# Nanobody variants against Mini-ribonuclease 3

Target, Mini-ribonuclease 3 from Bacillota: MDCIFEISQKLTEEEALKLPPLSLAFIGDSVQSLYERSLVTIGSSDPTGKLHTLVTEKVKAVSQADKVKGLIELMTESEQDLFRRARNAKIHTSAKHAEIGEYRYASGFEAVIGFLYLTGQTKRLKQFLS

Starting nanobody (VHH): QVQLVESGGALVQPGGSLRLSCAASGFTGSIVSERWYRQAPGKEREWVAGIRAALGVASYEDSVKGRFTISRDDARNTVYLQMNSLKPEDTAVYYCAALIYDYARKKPYRLYWGQGTQVTVSS

The two are predicted to dock like this:
């Protein structure tokens, strides 16, 4: 019985770290969004006012780059290196829109999330997203 | 000075219950999330449960789902871990951690840790 909520082929850490950092961030963005939307949806089952509170929390989470600094202690050395590489990626690229400062700050965290997802580290994923 | 103070650890028989508390103080601003970790002798510290302060939505490590409940009291800046159906493998030092936004700091987002409380489950 396959679990449709897990990828069918996990990468080793070595394999995942060979992927471009922004490709990992691409996946991590989706994983983080799915998790955040799931939390908002679950919370919306509460009687009153909670949807507004959940939207307010999500809006604060949009500017999460500085919050990630408080979570660095949870990262291994490899994860911190990936974070830095993803945050700094594409400075020399001609893709102007990909260099918007706020997206750069978030890309590092998303790359770590994508790395954890593709290597099947679900427990660590919940730890960073909680 | 930001302080996290755990309490409630005890010796309990298998199948028993305990409630751990962790009170946060000494900051200006807000708690973003709170977490419980545990560390058994000779093992690495592991995440047990977490809760988003404003959302109130909790998440759990698979081995404690259905037995442990994390909750918080906003007025007291206190997080709780209700532990039911305790097993010998739950024996550990339990640590709370909080991601706090503190307006008074140059680096306002930080993860703070308590000093831990011992939980022992044995017959």
């Amino acid at each position: 019985m396959d679990c449709i909520f897990e990828i069918s082929q996990k990468l080793t850490e070595e394999e995942a770290l060979k992927l471009p950092p922004l490709s990992l961030a691409f996946i991590g963005d989706s994983v983080q969004s799915l998790y955040e939307r799931s939390l908002v949806t679950i919370g919306s089952s509460d009687p009153t006012g909670k949807l507004h509170t959940l939207v307010t929390e999500k809006v604060k989470a949009v500017s999460q780059a500085d919050k990630v600094k408080g979570l660095i202690e949870l990262m291994t050395e490899s994860e911190q290196d990936l974070f830095r590489r993803a945050r700094n990626a594409k400075i020399h690229t001609s893709a102007k829109h990909a260099e918007i400062g706020e997206y750069r700050y978030a890309s590092g965290f998303e790359a770590v999330i994508g790395f954890l997802y593709l290597t099947g580290q679900t427990k660590r994923l919940k730890q960073f997203l909680s | 000075q930001v302080q996290l103070v755990e309490s409630g650890g005890a010796l309990v028989q298998p199948g028993g219950s305990l409630r751990l508390s962790c009170a946060a103080s000494g900051f200006t601003g807000s708690i973003v999330s709170e977490r419980w970790y545990r560390q058994a002798p000779g093992k690495e510290r592991e995440w047990v449960a977490g809760i988003r302060a404003a959302l109130g939505v909790a998440s759990y490590e698979d081995s404690v789902k259905g037995r442990f409940t994390i909750s918080r009291d906003d007025a007291r800046n206190t997080v709780y871990l209700q532990m039911n159906s305790l097993k010998p493998e739950d024996t550990a030092v339990y640590y709370c951690a909080a991601l706090i936004y503190d307006y008074a700091r140059k680096k306002p987002y930080r993860l703070y840790w308590g000093q831990g409380t011992q939980v022992t489950v044995s017959s």

The site is mostly helical, spanning target residues around E36 and L39, D66 to L74, and K123 to S130, the last residue shown. The binder's CDR1 and CDR2 meet S130, with CDR2 also reaching E36 and L39, while CDR3 lies along D66 to L74. In the framework, E46 and E61 form salt bridges with target K123, D62 pairs with target K126, Y37 and W47 rest against target Q127, and W113 hydrogen-bonds to target E73.

All structures and binding outcomes here are computed predictions, not measurements. Numbering is sequential along each chain and follows no antibody scheme. Edits always refer to the binder, and each variant is made from and compared with the incumbent, the best design so far.

## CDR1 and CDR2 at the target's C-terminus

The first variant combines S33D and A104E. Binder S33 in CDR1 only grazes target S130, and A104 in CDR3 has no lasting contact. With both applied, predicted binding is greatly reduced. The variant cannot be placed reliably on the target, so its contacts are unknown. One possibility is that an aspartate is repelled by the terminal carboxylate of S130.

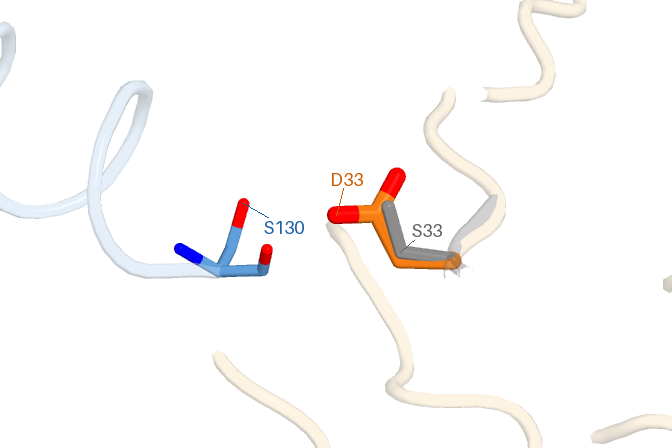
S33D near target S130, overlaid on the incumbent's pose, with the old side chain gray, the new one orange and the target blue. Dashes in these pictures mark polar contacts in a single prediction; the text counts only contacts that most of the models share.

R35Q, R52N and L111Q come next. Binder R35 hydrogen-bonds to the backbone of target S130. R52 forms a salt bridge with target E36 and hydrogen-bonds to the backbone of L129 and S130, while L111 rests on target L74. With these installed, the nanobody is expected to prove a far inferior binder. No dependable pose emerges. The amides lack arginine's reach and charge, and glutamine is a poor partner for leucine, so any of the edits could contribute.

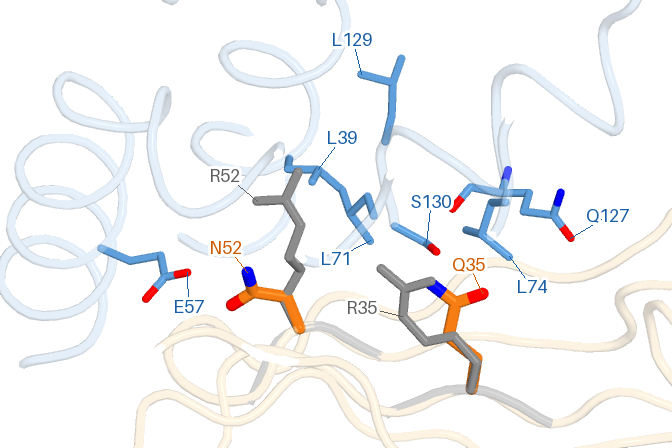
R52N and R35Q on the incumbent's pose, with target L39, Q127, L129 and S130.

R52L changes the same CDR2 arginine, alongside S59T and Y109D. Binder S59 brushes target Y35 and S130, and Y109 in CDR3 lies against target D66 and K67. This variant is predicted to bind much less strongly. Its placement is uncertain, but leucine cannot supply arginine's polar bonds, and aspartate may repel target D66.

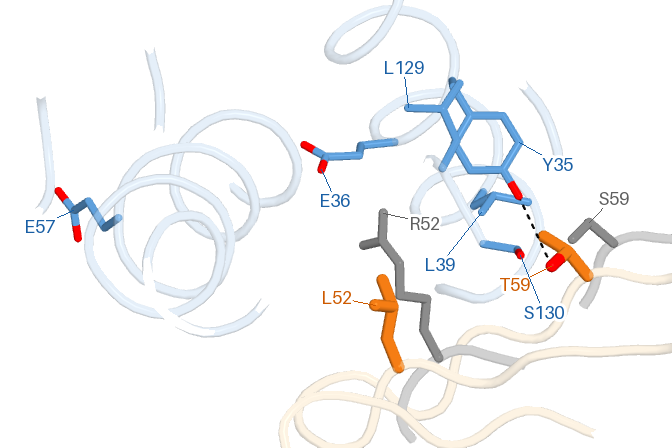
R52L and S59T with target Y35, E36, L39 and S130.

## CDR3 and the flanking hydrophobic contacts

R35Y, V57N and Y109K span all three CDRs. The old residues contact the target at the S130 backbone, L39, and D66 and K67, respectively. With these applied, modelled binding falls sharply, and no trustworthy pose results. Asparagine may suit L39 less well than valine does, and a lysine that could pair with D66 would also have to tolerate K67.

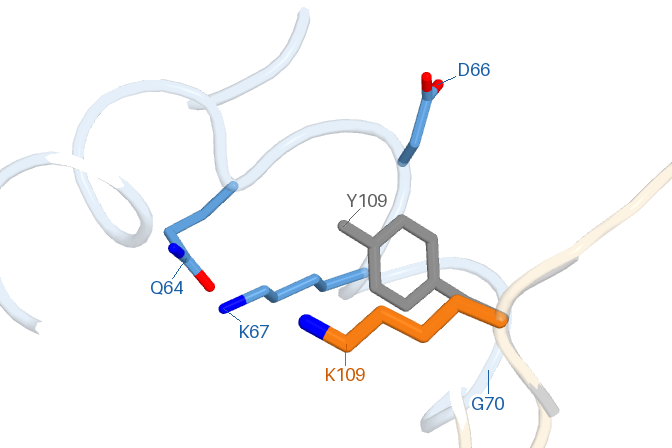
Y109K on the incumbent's pose, beside target D66, K67 and G70.

Another variant carries V32D, L55F and L111E. Binder V32 skims target K67, L55 leans on target L39, and L111 covers target L74. With these installed, the nanobody is expected to be an inferior binder, though by a smaller margin than the preceding variants. Its contacts cannot be assigned reliably. A carboxylate beside L74 is a plausible cost, and the effect of the phenylalanine cannot be separated out.

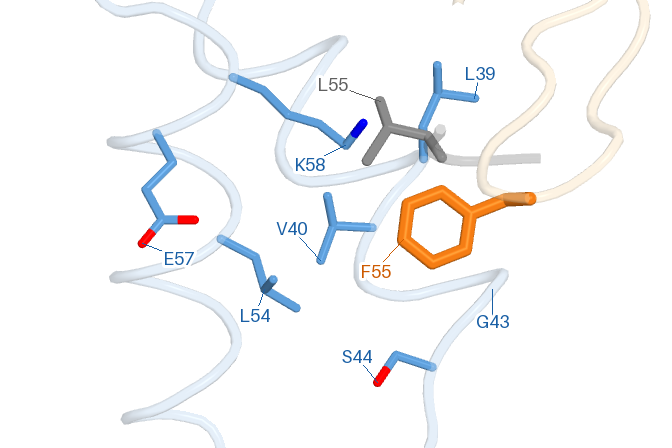
L55F with target L39, V40, G43 and S44.

S33L, R52I and Y109H replace the serine near target S130, the arginine paired with target E36, and the tyrosine over target D66 and K67. The variant is predicted to bind far more weakly. It has no well-defined pose. Two hydrocarbon side chains may leave the target's polar chain end without hydrogen-bond partners.

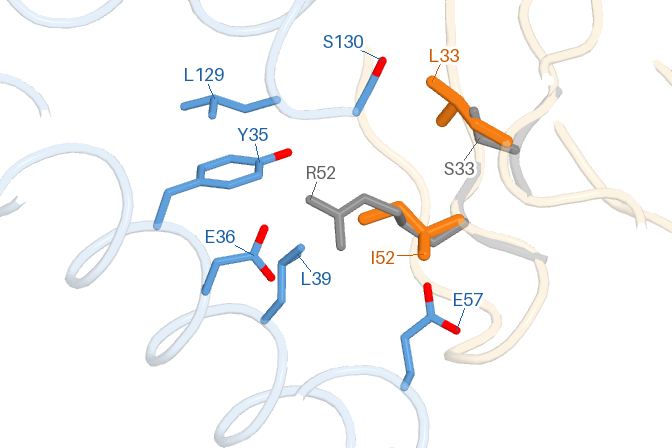
R52I and S33L on the incumbent's pose, with target E36, L39, L129 and S130.

S33L and Y109D return, now with L99F. Binder L99 in CDR3 fits against target G70 and L71. With these applied, computed binding is greatly reduced, and the placement is again unreliable. Glycine lets a partner approach a helix closely, so a rigid ring may fit less well than leucine there. Both accompanying edits have also appeared in poor variants.

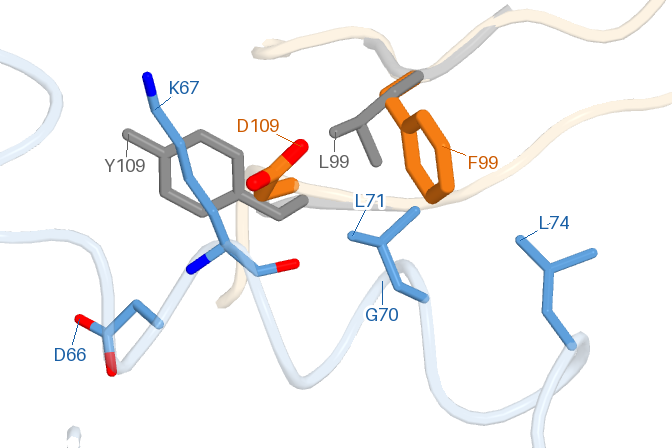
Y109D and L99F on the incumbent's pose, along target D66, K67, G70 and L71.

## CDR2 and the helix around target G70

R52Y and A54H both lie in CDR2, where R52 links target E36 to the chain end and A54 has no regular partner. With the pair installed, the nanobody is expected to prove far inferior. No clear pose is found. Losing arginine's charge seems the simpler explanation, although the added bulk of histidine could also matter.

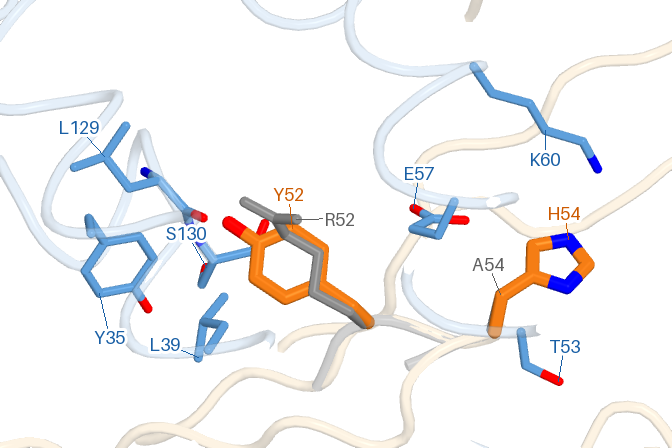
R52Y and A54H on the incumbent's pose, with target Y35, L39, L129 and S130.

G50S and L99E alter a CDR2 glycine just within reach of target S130 and the leucine on target G70 and L71. This variant is predicted to bind much less strongly. Its geometry is unresolved, but burying glutamate against a nonpolar surface would cost it its water shell, and serine might crowd S130.

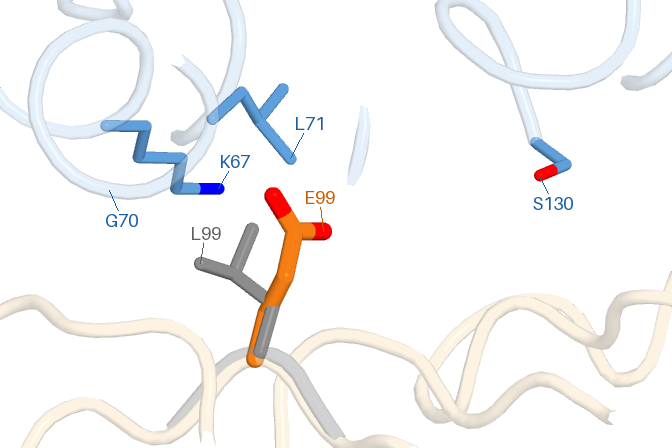
L99E on the incumbent's pose, facing target K67, G70 and L71.

R35Y, L99W and L111Y put aromatic rings in place of the arginine at target S130 and the leucines over target G70, L71 and L74. With these applied, predicted binding drops steeply, with no credible pose. Hydrophobicity alone may be insufficient, since large rings could hold CDR3 away from the helix. The missing arginine is an equally possible cause.

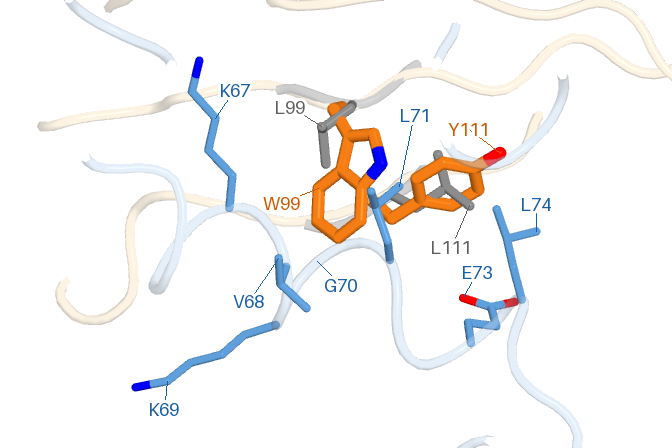
L99W and L111Y on the incumbent's pose, with target G70, L71, E73 and L74.

L55G and L111A shorten the leucines that meet target L39 and L74. With both installed, the nanobody is expected to be a far poorer binder, so the starting design remains the incumbent. The pose is uncertain, but the edits probably strip nonpolar packing from two separate patches, and glycine may loosen CDR2.

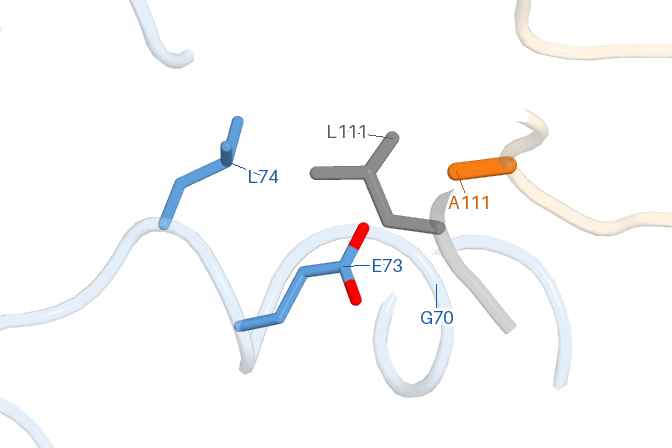
L111A beside target G70, E73 and L74.

V57I, Y109P and L111I change the residues resting on target L39, on D66 and K67, and on L74, respectively. This variant is predicted to bind more strongly and becomes the incumbent. The isoleucines keep the L39 and L74 contacts, while P109 retains only D66. Elsewhere, binder R35 gains a hydrogen bond to target S130, the Y60 backbone bonds to target K126, and P108 meets target K69. Isoleucine preserves the nonpolar chemistry and proline may stiffen CDR3, but no single edit can be credited.

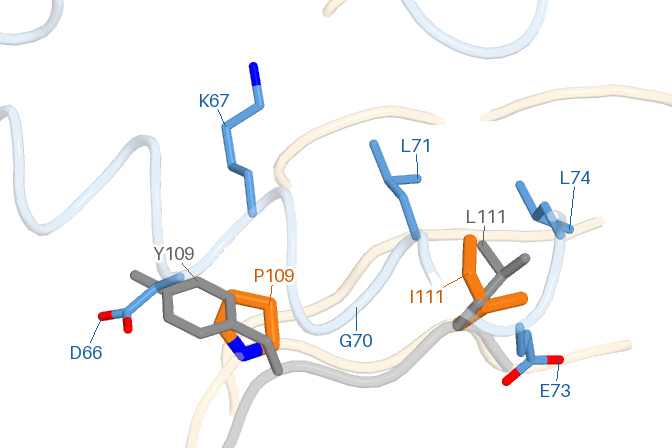
Y109P and L111I along target D66, K67, G70 and L74.

## The loops around target L39 and K67

R52P, A54Y and I57S are all in CDR2. R52 still engages target E36, L129 and S130, though near the like charge of target K67. A54 has no stable contact, and I57 sits on target L39. With these applied, modelled binding is greatly reduced. There is no reliable pose to inspect, but giving up a salt bridge and a hydrophobic contact together is a likely cause.

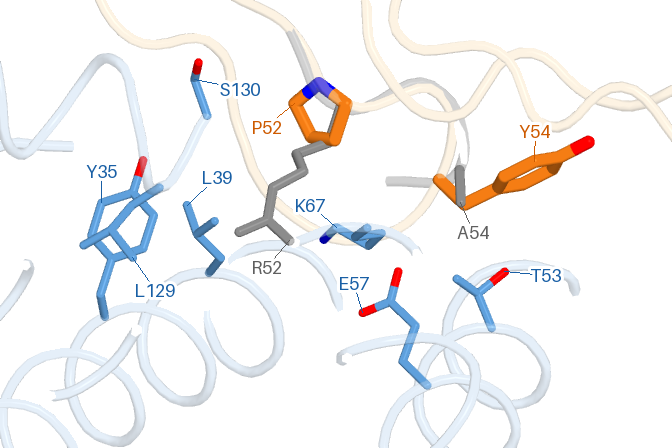
R52P and A54Y on the incumbent's pose, with target L39, K67, L129 and S130.

L55Y comes with Y101K. In the incumbent, L55 only brushes target L39 and V40, and Y101 in CDR3 has no persistent partner. With these installed, the nanobody is expected to prove a superior binder, and both edits carry forward. Y55 spreads over target V40, G43 and S44, whereas K101 makes no steady contact, and binder V32 loses its packing against target K67. The broad ring plausibly covers the end of the helix better than leucine, although an electrostatic contribution from lysine cannot be excluded.

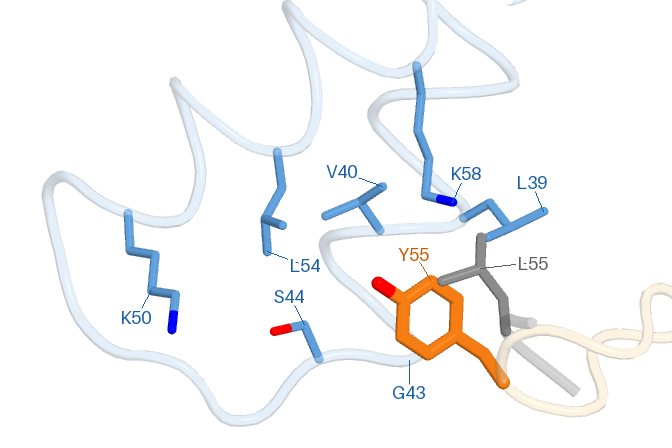
L55Y with target L39, V40, G43 and S44.

V32Y is paired with P109Y, which restores the starting residue. V32 now lacks a steady contact, and P109 touches target D66. The variant is predicted to bind more strongly and takes over as the incumbent. Y32 lies against target K67. Y109 covers target D66 and K67, and its backbone hydrogen-bonds to D66 and to the backbone of G70. Binder K101 now reaches D66 as well.

The two rings probably shelter the hydrocarbon stem of K67, and tyrosine restores a backbone NH that proline lacks. This suggests that the earlier gain did not require proline, though neither comparison isolates it.

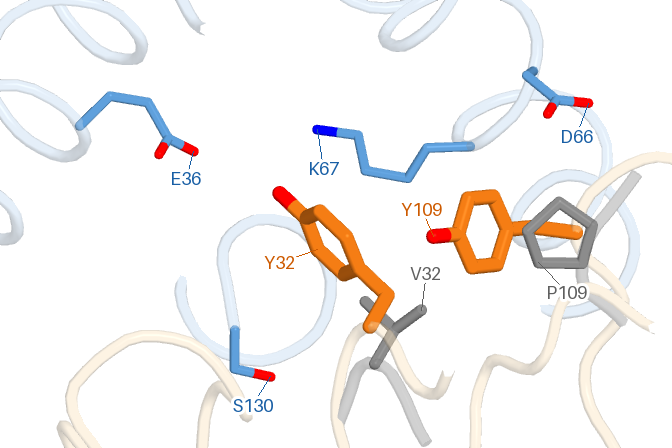
P109Y and V32Y around target D66 and K67.

G50T, I57E and I111S replace the glycine near target S130, the isoleucine on target L39 and I42, and the isoleucine on target E73 and L74. With these applied, predicted binding is reduced. T50 hydrogen-bonds to target S130, binder E57 keeps L39 and forms a salt bridge with target K58, and S111 bonds to the backbone of target G70.

However, the edited residues no longer cover I42 or L74. Binder R35 also loses a hydrogen bond to S130, Y55 leaves target V40, and R52 leaves L39 and sits near the like charge of K58. Because polar groups must shed water to pair up, the new bonds probably fail to repay these losses.

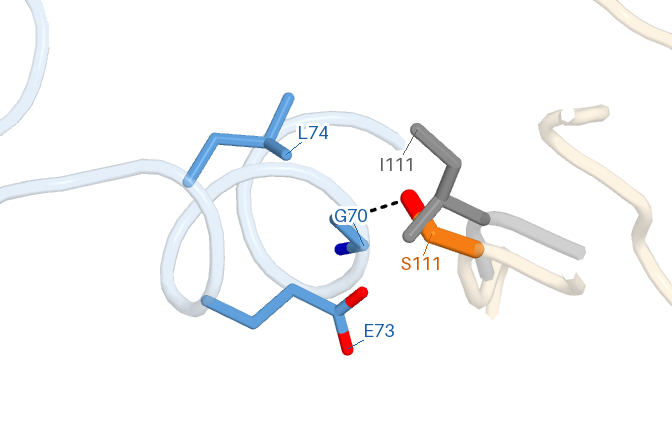
I111S with target G70, E73 and L74.

Y32F and R52P alter the tyrosine on target K67 and the arginine that contacts target E36, L39, L129 and S130. With both installed, the nanobody is expected to be an inferior binder, and the incumbent stands. F32 keeps the K67 contact, but P52 merely grazes L39. Binder R35 loses hydrogen bonds to target Q127 and S130, and Y55 slips off target S44. These changes point to the proline as the likelier cause, though it is not tested alone.

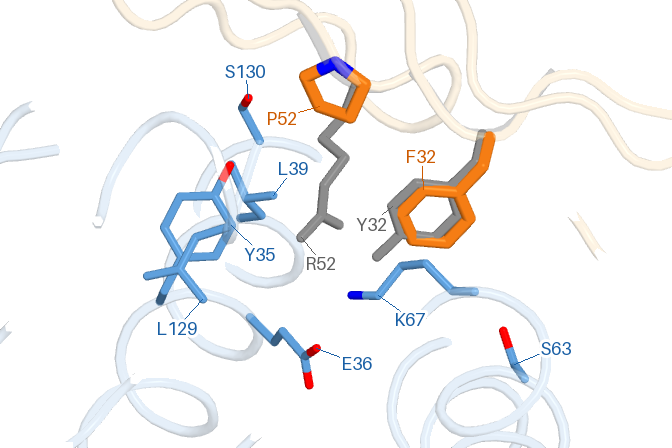
R52P and Y32F with target E36, L39, K67 and S130.

## The whole interface

The best design carries V32Y, L55Y, V57I, Y101K and L111I. It is predicted to bind far better than the start, and its interface is modelled with confidence.

Final sequence: QVQLVESGGALVQPGGSLRLSCAASGFTGSIYSERWYRQAPGKEREWVAGIRAAYGIASYEDSVKGRFTISRDDARNTVYLQMNSLKPEDTAVYYCAALIKDYARKKPYRIYWGQGTQVTVSS

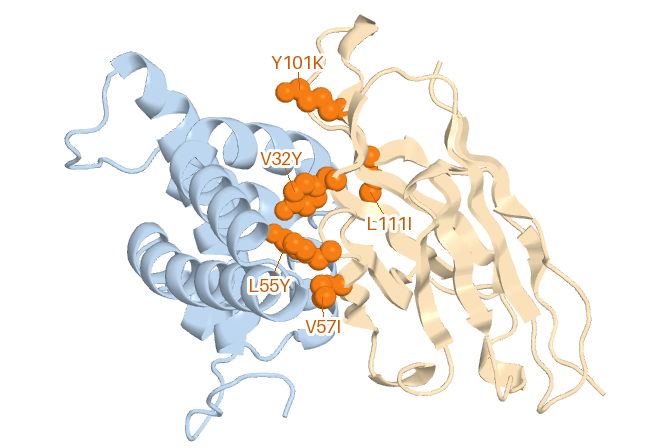
The final complex, with the target pale blue, the binder pale orange and side chains that differ from the start as orange spheres.

The predictions favor arginines at binder positions 35 and 52, which donate hydrogen bonds to the target's chain end, with R52 also pairing with target E36. Every variant replacing either fares worse, always in company with other edits. Around them, medium aliphatic side chains are preferred: I57 on target L39 and I42, L99 on target G70 and L71, and I111 on target L74.

Tyrosines suit binder position 55, over target V40, G43 and S44, and positions 32 and 109, against target K67. Nearby, K101 forms a salt bridge with target D66. The framework contacts to target E73, K123, K126 and Q127 persist, although no variant tests them.

The predictions disfavor combinations that put polar or charged side chains at 57, 99 or 111, large rings at 99 or 111, very small residues at 55 and 111, or charges at 109. Extra hydrogen bonds appear to be a poor trade when they cost hydrophobic packing.